This site on a DUF985 domain-containing protein poses a mixed chemical problem: aromatic rings and prolines lie among charged side chains and backbone groups. A binder has to cover the oily parts without leaving the polar ones cut off from both water and partners.

The target sequence is: MDPDDLIDRLKLKPHPEGGWYRQTWVAEGDGRPSGTCIYFLLKHGERSHWHRVDAAEIWHFYIGSPLVVSLADDAAGPATDHLLGPNFSAGQSPQIIVAKDQWQATSAPNGWALVGCTVSPGFTFDGFELAPPEFDIPRGG

The starting binder is a nanobody (VHH): QVQLVESGGGLVQVGGSLRLSCVVSGSISKRNTMGWYRQAPGKRREMVADIFASGTAYYAGSVKGRFTISRDNAKKTSYLQMNNVKPEDTGVYYCRLYGPDSYWGQGTQVTVSS

A model of the two together, with the target as the first chain:
């Protein structure tokens, strides 16, 4: 399956963090929604750059190649890597939970992938913090 | 429409100090990052300092300990305090706003005379 065909078919658009998305659900209610959900796609070699959100976020693997989700509690590090994918025997998990205000970045080194991302309470750009493109969080040390 | 206007550039003697300011006009996300970049003649534009909305700051190694970035969120303004300047600090300094969208200022010239 061609990722560009999926982008067109699912009506995905560029996300400020990188990758391609469309919001598929927003919980009904007054004020900030209790939750939101998107499709999110990374092409081979694309990445979701270091960012954090003022709510918990869950990455749900749907199809494609395994992604690397990097998480850090502090901008100074250390960051830890987690494999998002369907192969439990290879140490992959189809769900990865990102805590409120935890720094996150995701890469697609093995090929493209389509995932879902849920955010509770619902995602807003007011709660979104994107690091400058040169910023990186070191793994060990 | 978002605009970034730098001020405070000019001529400064080696070892001296200079303070740059950047005022942002227009509607912007609250959780943005403000930064200062610079470009010397014949060189690529490089990061000097970044400051997150939280106030956490990061510096290029060449300026750490000499320059201080700060911000006033109510005034939508960032500041770069340049102390103990060196000839290699000469260049055009650009303000940057980074978030869901990215914006650059027009730049302000800093010239360090020996």
């Amino acid at each position: 399956m061609d990722p560009d065909d999926l982008i067109d078919r699912l009506k995905l658009k560029p996300h400020p963090e990188g990758g391609w998305y469309r919001q598929t659900w927003v919980a009904e209610g007054d004020g900030r929604p209790s939750g939101t959900c998107i499709y999110f796609l990374l092409k081979h070699g694309e990445r979701s750059h270091w960012h954090r959100v003022d709510a918990a976020e869950i990455w749900h693997f749907y199809i494609g190649s395994p992604l690397v989700v990097s998480l850090a509690d502090d901008a100074a590090g250390p960051a830890t890597d987690h494999l998002l994918g369907p192969n439990f025997s290879a140490g992959q998990s189809p769900q990865i939970i990102v805590a409120k205000d935890q720094w996150q970045a995701t890469s697609a080194p093995n090929g493209w992938a389509l995932v879902g991302c849920t955010v509770s309470p619902g995602f807003t750009f007011d709660g979104f913090e994107l690091a400058p493109p040169e910023f990186d969080i070191p793994r060990g040390g | 429409q978002v605009q970034l206007v730098e001020s405070g550039g000019g001529l400064v003697q080696v070892g001296g100090s200079l303070r740059l300011s950047c005022v942002v006009s227009g509607s912007i996300s609250k959780r943005n990052t403000m930064g200062w970049y610079r470009q010397a003649p014949g060189k690529r534009r490089e990061m000097v300092a970044d400051i997150f909305a939280s106030g956490t700051a990061y510096y290029a190694g060449s300026v750490k300990g000499r320059f201080t970035i700060s911000r006033d969120n109510a005034k939508k303004t960032s500041y770069l305090q340049m102390n103990n300047v060196k000839p290699e600090d000469t260049g055009v300094y650009y303000c940057r706003l980074y978030g869901p969208d990215s914006y650059w200022g027009q730049g302000t010239q800093v010239t360090v005379s020996s």

Numbering is sequential along each chain and follows no antibody scheme. Every structure here is a computed model, and every outcome is a prediction rather than a measurement. Each step mutates the parent, meaning the best design so far, and is compared with it.

## Step 1: F52E

Problem: What happens when F52E puts an acid in place of a CDR2 phenylalanine?

Solution: Predicted affinity decreases sharply. The parent's ring rests against target W103, E129, A131, P132 and F135, while the mutant cannot be placed reliably. A charge probably suits this largely nonpolar patch poorly, especially beside E129.

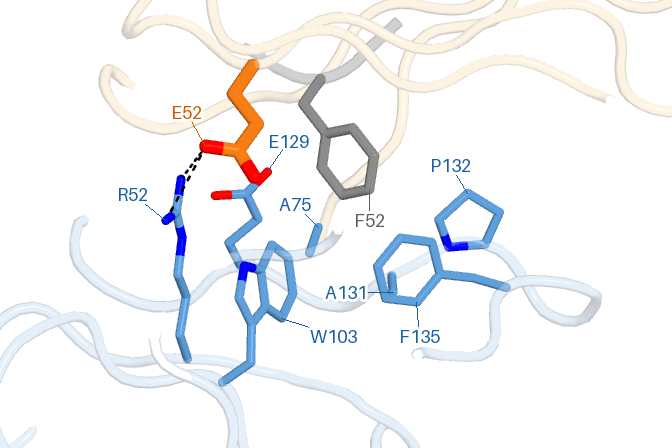
F52E near target W103, E129, P132 and F135, with the old side chain gray, the new one orange and target residues blue. Only one of the repeated predictions is pictured each time, with dashes for its possible hydrogen bonds; the text follows the consensus of the predictions, so the two can differ.

## Step 2: Y98E

Problem: How does the same acid fare in CDR3, as Y98E?

Solution: Predicted affinity is much lower. The tyrosine lies along target L130, A131, P132 and P133, and no dependable complex emerges without it. Aromatic faces stack well against prolines, a role glutamate is unlikely to fill.

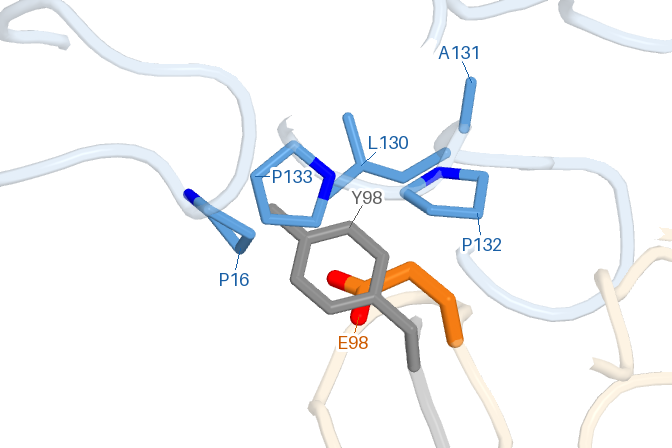
Y98E beside target L130, A131, P132 and P133.

## Step 3: A53G

Problem: A53G removes a methyl group from CDR2. What follows?

Solution: Predicted binding is reduced. The alanine only grazes target E129, and the mutant's placement is uncertain, so contacts explain little. Glycine may make the loop too flexible.

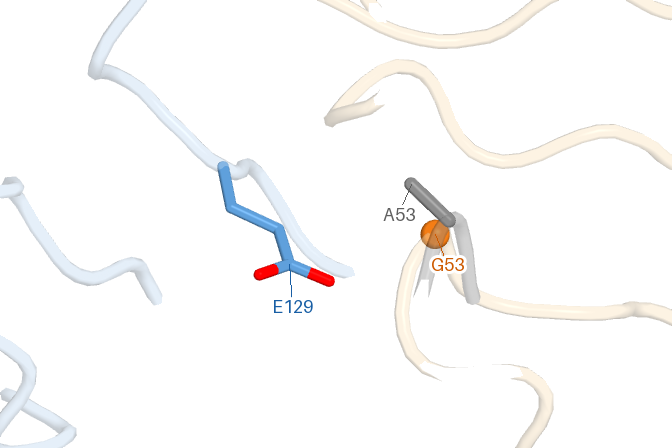
A53G next to target E129.

## Step 4: Y58E

Problem: What does Y58E, trading a CDR2 ring for a carboxylate, do?

Solution: It greatly lowers predicted affinity. The tyrosine touches target A75 and F135, whereas the mutant has no clear binding position. Losing cover over these nonpolar side chains is a likely cause.

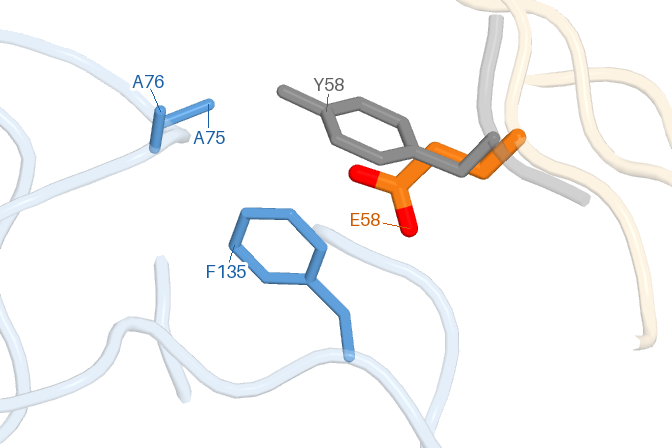
Y58E with target A75, A76 and F135.

## Step 5: T33V

Problem: T33V in CDR1 swaps a hydroxyl for a methyl while keeping the shape. Does it matter?

Solution: Yes, predicted affinity decreases. The threonine sits against target P132, and the valine design yields no trustworthy arrangement. Since the two are similar in size, the hydroxyl may be what counts.

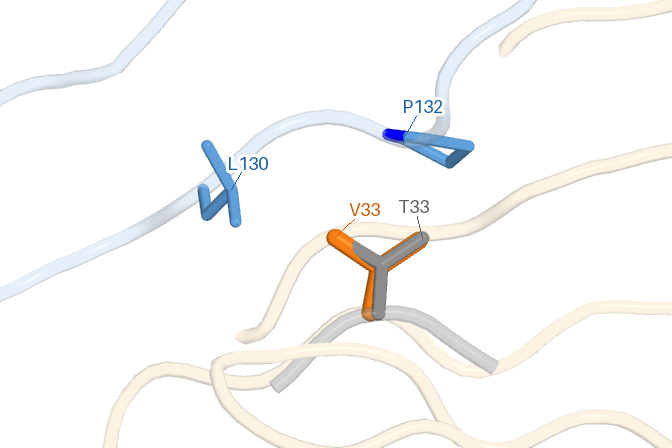
T33V near target L130 and P132.

## Step 6: P100N

Problem: What is the effect of P100N, which gives CDR3 a polar amide?

Solution: Predicted binding is strongly reduced. The proline nestles against target F125 and F128, and the mutant's position is unresolved. Asparagine probably sacrifices both nonpolar contact and loop stiffness.

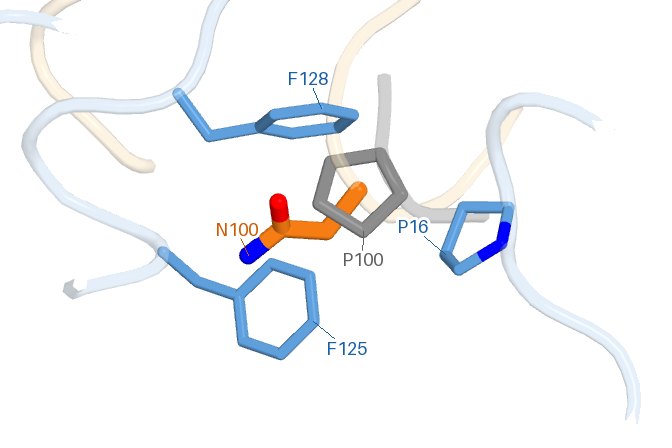
P100N facing target P16, F125 and F128.

## Step 7: A53S

Problem: A53S adds a hydroxyl to CDR2. What follows?

Solution: Predicted affinity increases, and this design becomes the parent. Where alanine only brushes target E129, serine hydrogen-bonds to it through both side chain and backbone. Binder R31 loses its contact with target D126, but partnering the acid appears to outweigh that.

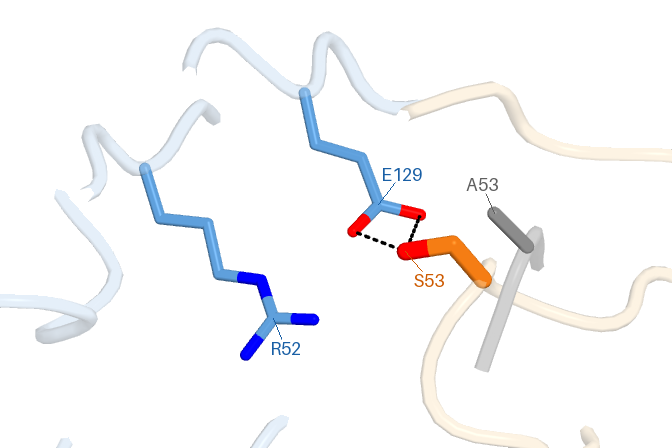
A53S with target R52 and E129.

## Step 8: D50E and F52L

Problem: In CDR2, D50E lengthens an acid and F52L replaces a ring with a branched chain. How does the pair fare?

Solution: Predicted affinity is far lower, with no reliable model of the complex. In the parent, D50 touches target P132 and lies near the like charge of E134, while F52 now reaches target A75 as well. A longer acid might worsen repulsion, and leucine might cover less, but this step cannot separate the two.

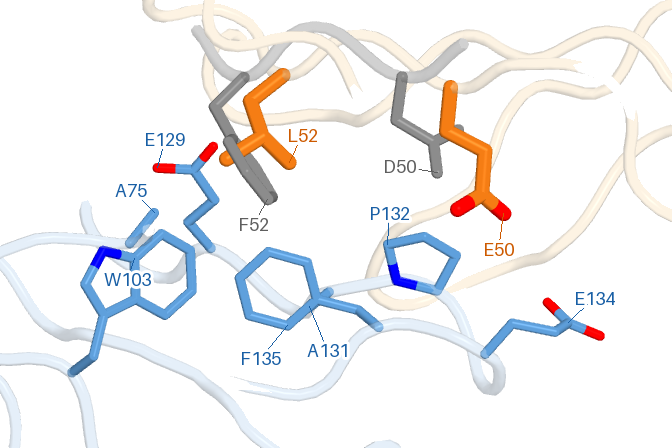
D50E and F52L among target W103, P132, E134 and F135.

## Step 9: F52Y

Problem: What if F52Y keeps the CDR2 ring and adds a hydroxyl?

Solution: Predicted affinity drops steeply. Phenylalanine's fit against target W103, P132 and F135 gives way to an uncertain placement. The patch may lack room or a partner for the hydroxyl.

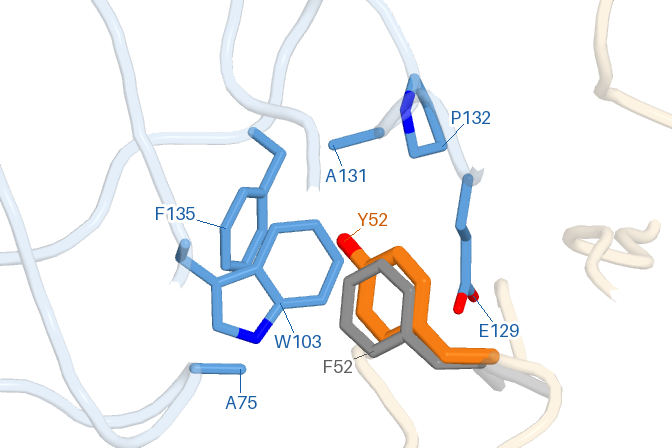
F52Y beside target A75, W103, P132 and F135.

## Step 10: F52Q

Problem: How does a neutral amide, F52Q, perform at this position?

Solution: Predicted binding is greatly reduced. No convincing arrangement replaces the ring's contacts around target W103 and F135. Together with glutamate and tyrosine, this suggests that the patch disfavors polar groups even when they are uncharged.

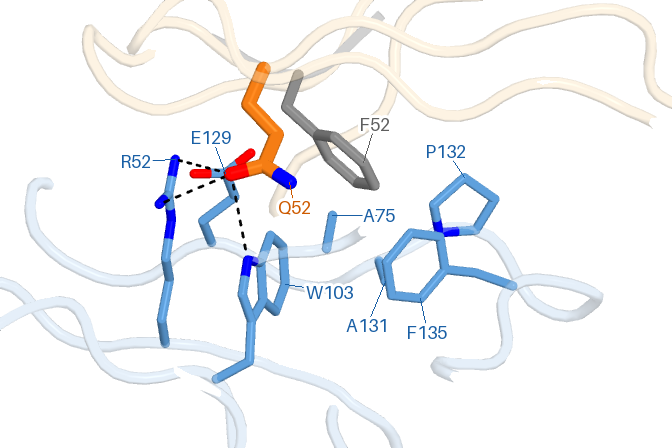
F52Q near target R52, W103, E129 and F135.

## Step 11: F52L

Problem: What does F52L do on its own?

Solution: Predicted binding is essentially unchanged, and the parent keeps phenylalanine. Leucine retains target W103 and F135 but loses A75, E129, A131 and P132. Binder S29 and K30 gain hydrogen bonds to target D126, which may compensate. Nonpolar character seems to matter more than aromaticity here, and the loss in step 8 now points to D50E, alone or combined with leucine.

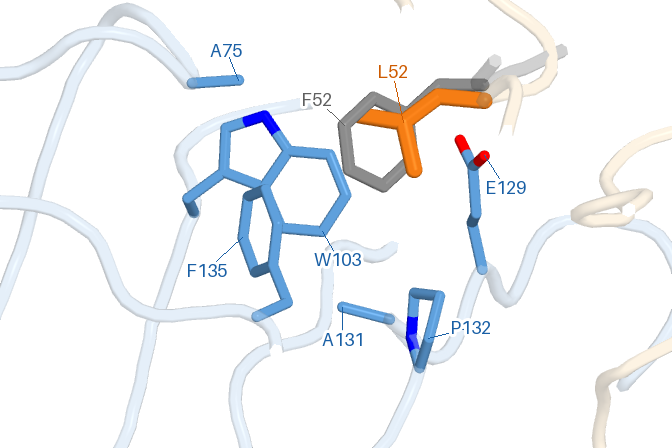
F52L with target W103, A131, P132 and F135.

## Step 12: T33R

Problem: T33R brings a long, positive side chain into CDR1. What results?

Solution: There is a large decrease in predicted affinity. In the current parent, threonine hydrogen-bonds to target E129 and touches P132. Arginine could in principle pair with that acid, but the mutant cannot be positioned with confidence. As valine also fares poorly, this position probably calls for something both small and polar.

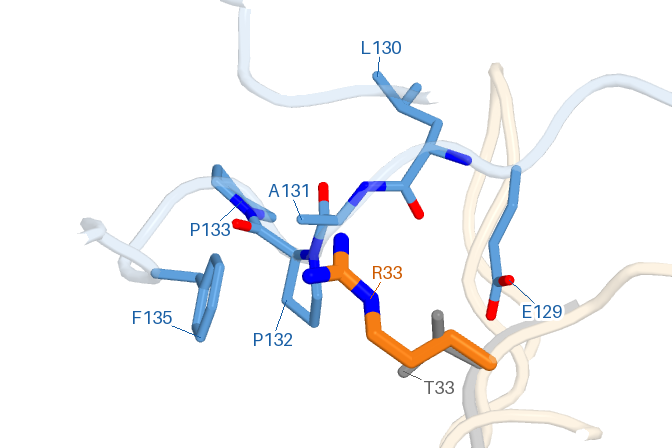
T33R laid onto the parent's pose, with target E129, L130 and P132.

## Step 13: T56V

Problem: Does T56V, a hydroxyl-to-methyl swap in CDR2, change anything?

Solution: Predicted affinity is lower, so threonine stays. Neither residue makes lasting contact with the target, leaving the result unexplained by the interface.

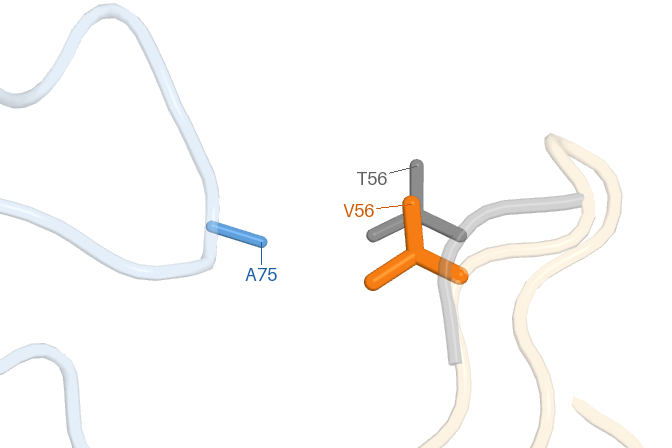
T56V with target A75.

## Step 14: S102G

Problem: What happens when S102G removes a CDR3 side chain?

Solution: Predicted affinity is higher, and S102G joins A53S in the parent. Neither serine nor glycine consistently touches the target, so contacts give no explanation. Glycine might let the loop adopt a more suitable shape.

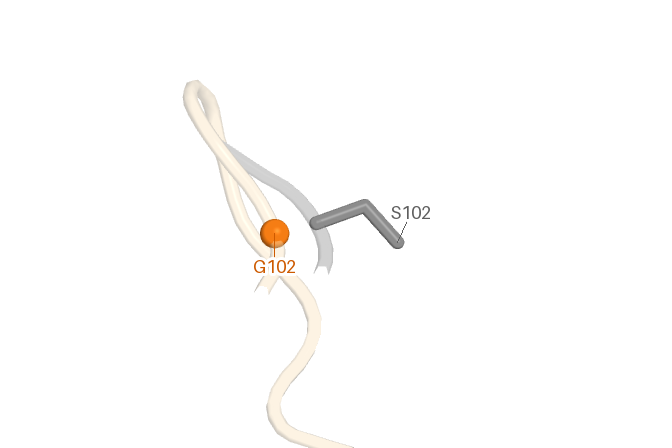
S102G, with no target residue close enough to draw.

## Step 15: K30S and G99T

Problem: K30S removes a CDR1 charge, and G99T adds a branched side chain to CDR3. What is their joint effect?

Solution: Predicted binding is improved, and both are kept. Position 30 has no stable target contact before or after, and position 99 only skims target L130 in either form. Elsewhere, binder T33 gains a hydrogen bond to the backbone of target L130, while binder Y58 loses one to the backbone of target A76. A small shift in seating may be responsible, and neither mutation can be credited alone.

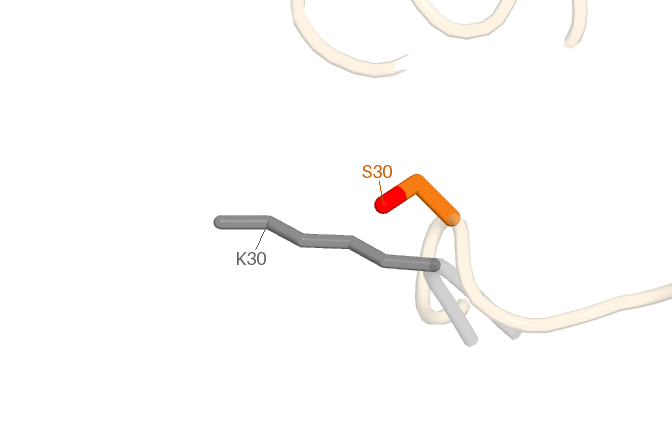
K30S, with no target residue close enough to draw.

## What the target favors

The best design carries K30S, A53S, G99T and S102G. Its predicted affinity is much higher than that of the starting nanobody, and its interface is modeled with confidence.

Its sequence is: QVQLVESGGGLVQVGGSLRLSCVVSGSISSRNTMGWYRQAPGKRREMVADIFSSGTAYYAGSVKGRFTISRDNAKKTSYLQMNNVKPEDTGVYYCRLYTPDGYWGQGTQVTVSS

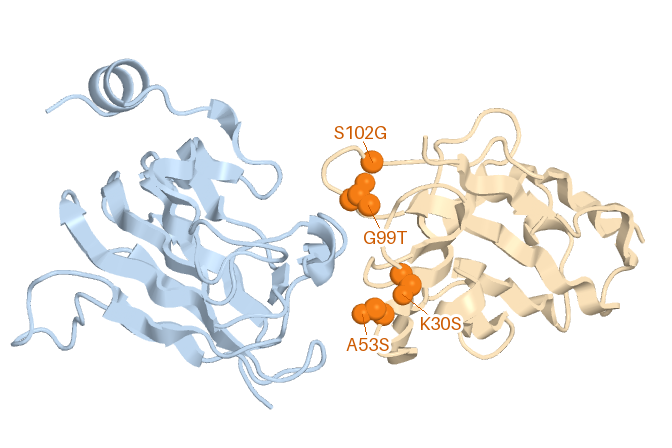
The whole final complex, with the target pale blue, the binder pale orange and side chains that differ from the start as orange spheres.

The predictions favor a nonpolar center. Binder position 52 needs a hydrophobic side chain, phenylalanine or leucine, against target W103 and F135. Around it, binder Y58 covers target F135, Y98 lies on target P132 and P133, and P100 meets target P16, F125 and F128.

Small hydroxyl-bearing residues are favored at binder positions 33 and 53. Both hydrogen-bond to target E129 in the final model, and S53 also bonds to target R52. Binder R31 forms a salt bridge with target D101, and binder S29 bonds to the backbone of target D126, though no mutation tests either. G102 and the S30 and T99 pair are favored too, perhaps through loop shape.

The predictions argue against polar groups at binder position 52, acids at 58 or 98, asparagine at 100, glycine at 53, valine at 33 or 56, arginine at 33, and probably a longer acid at 50.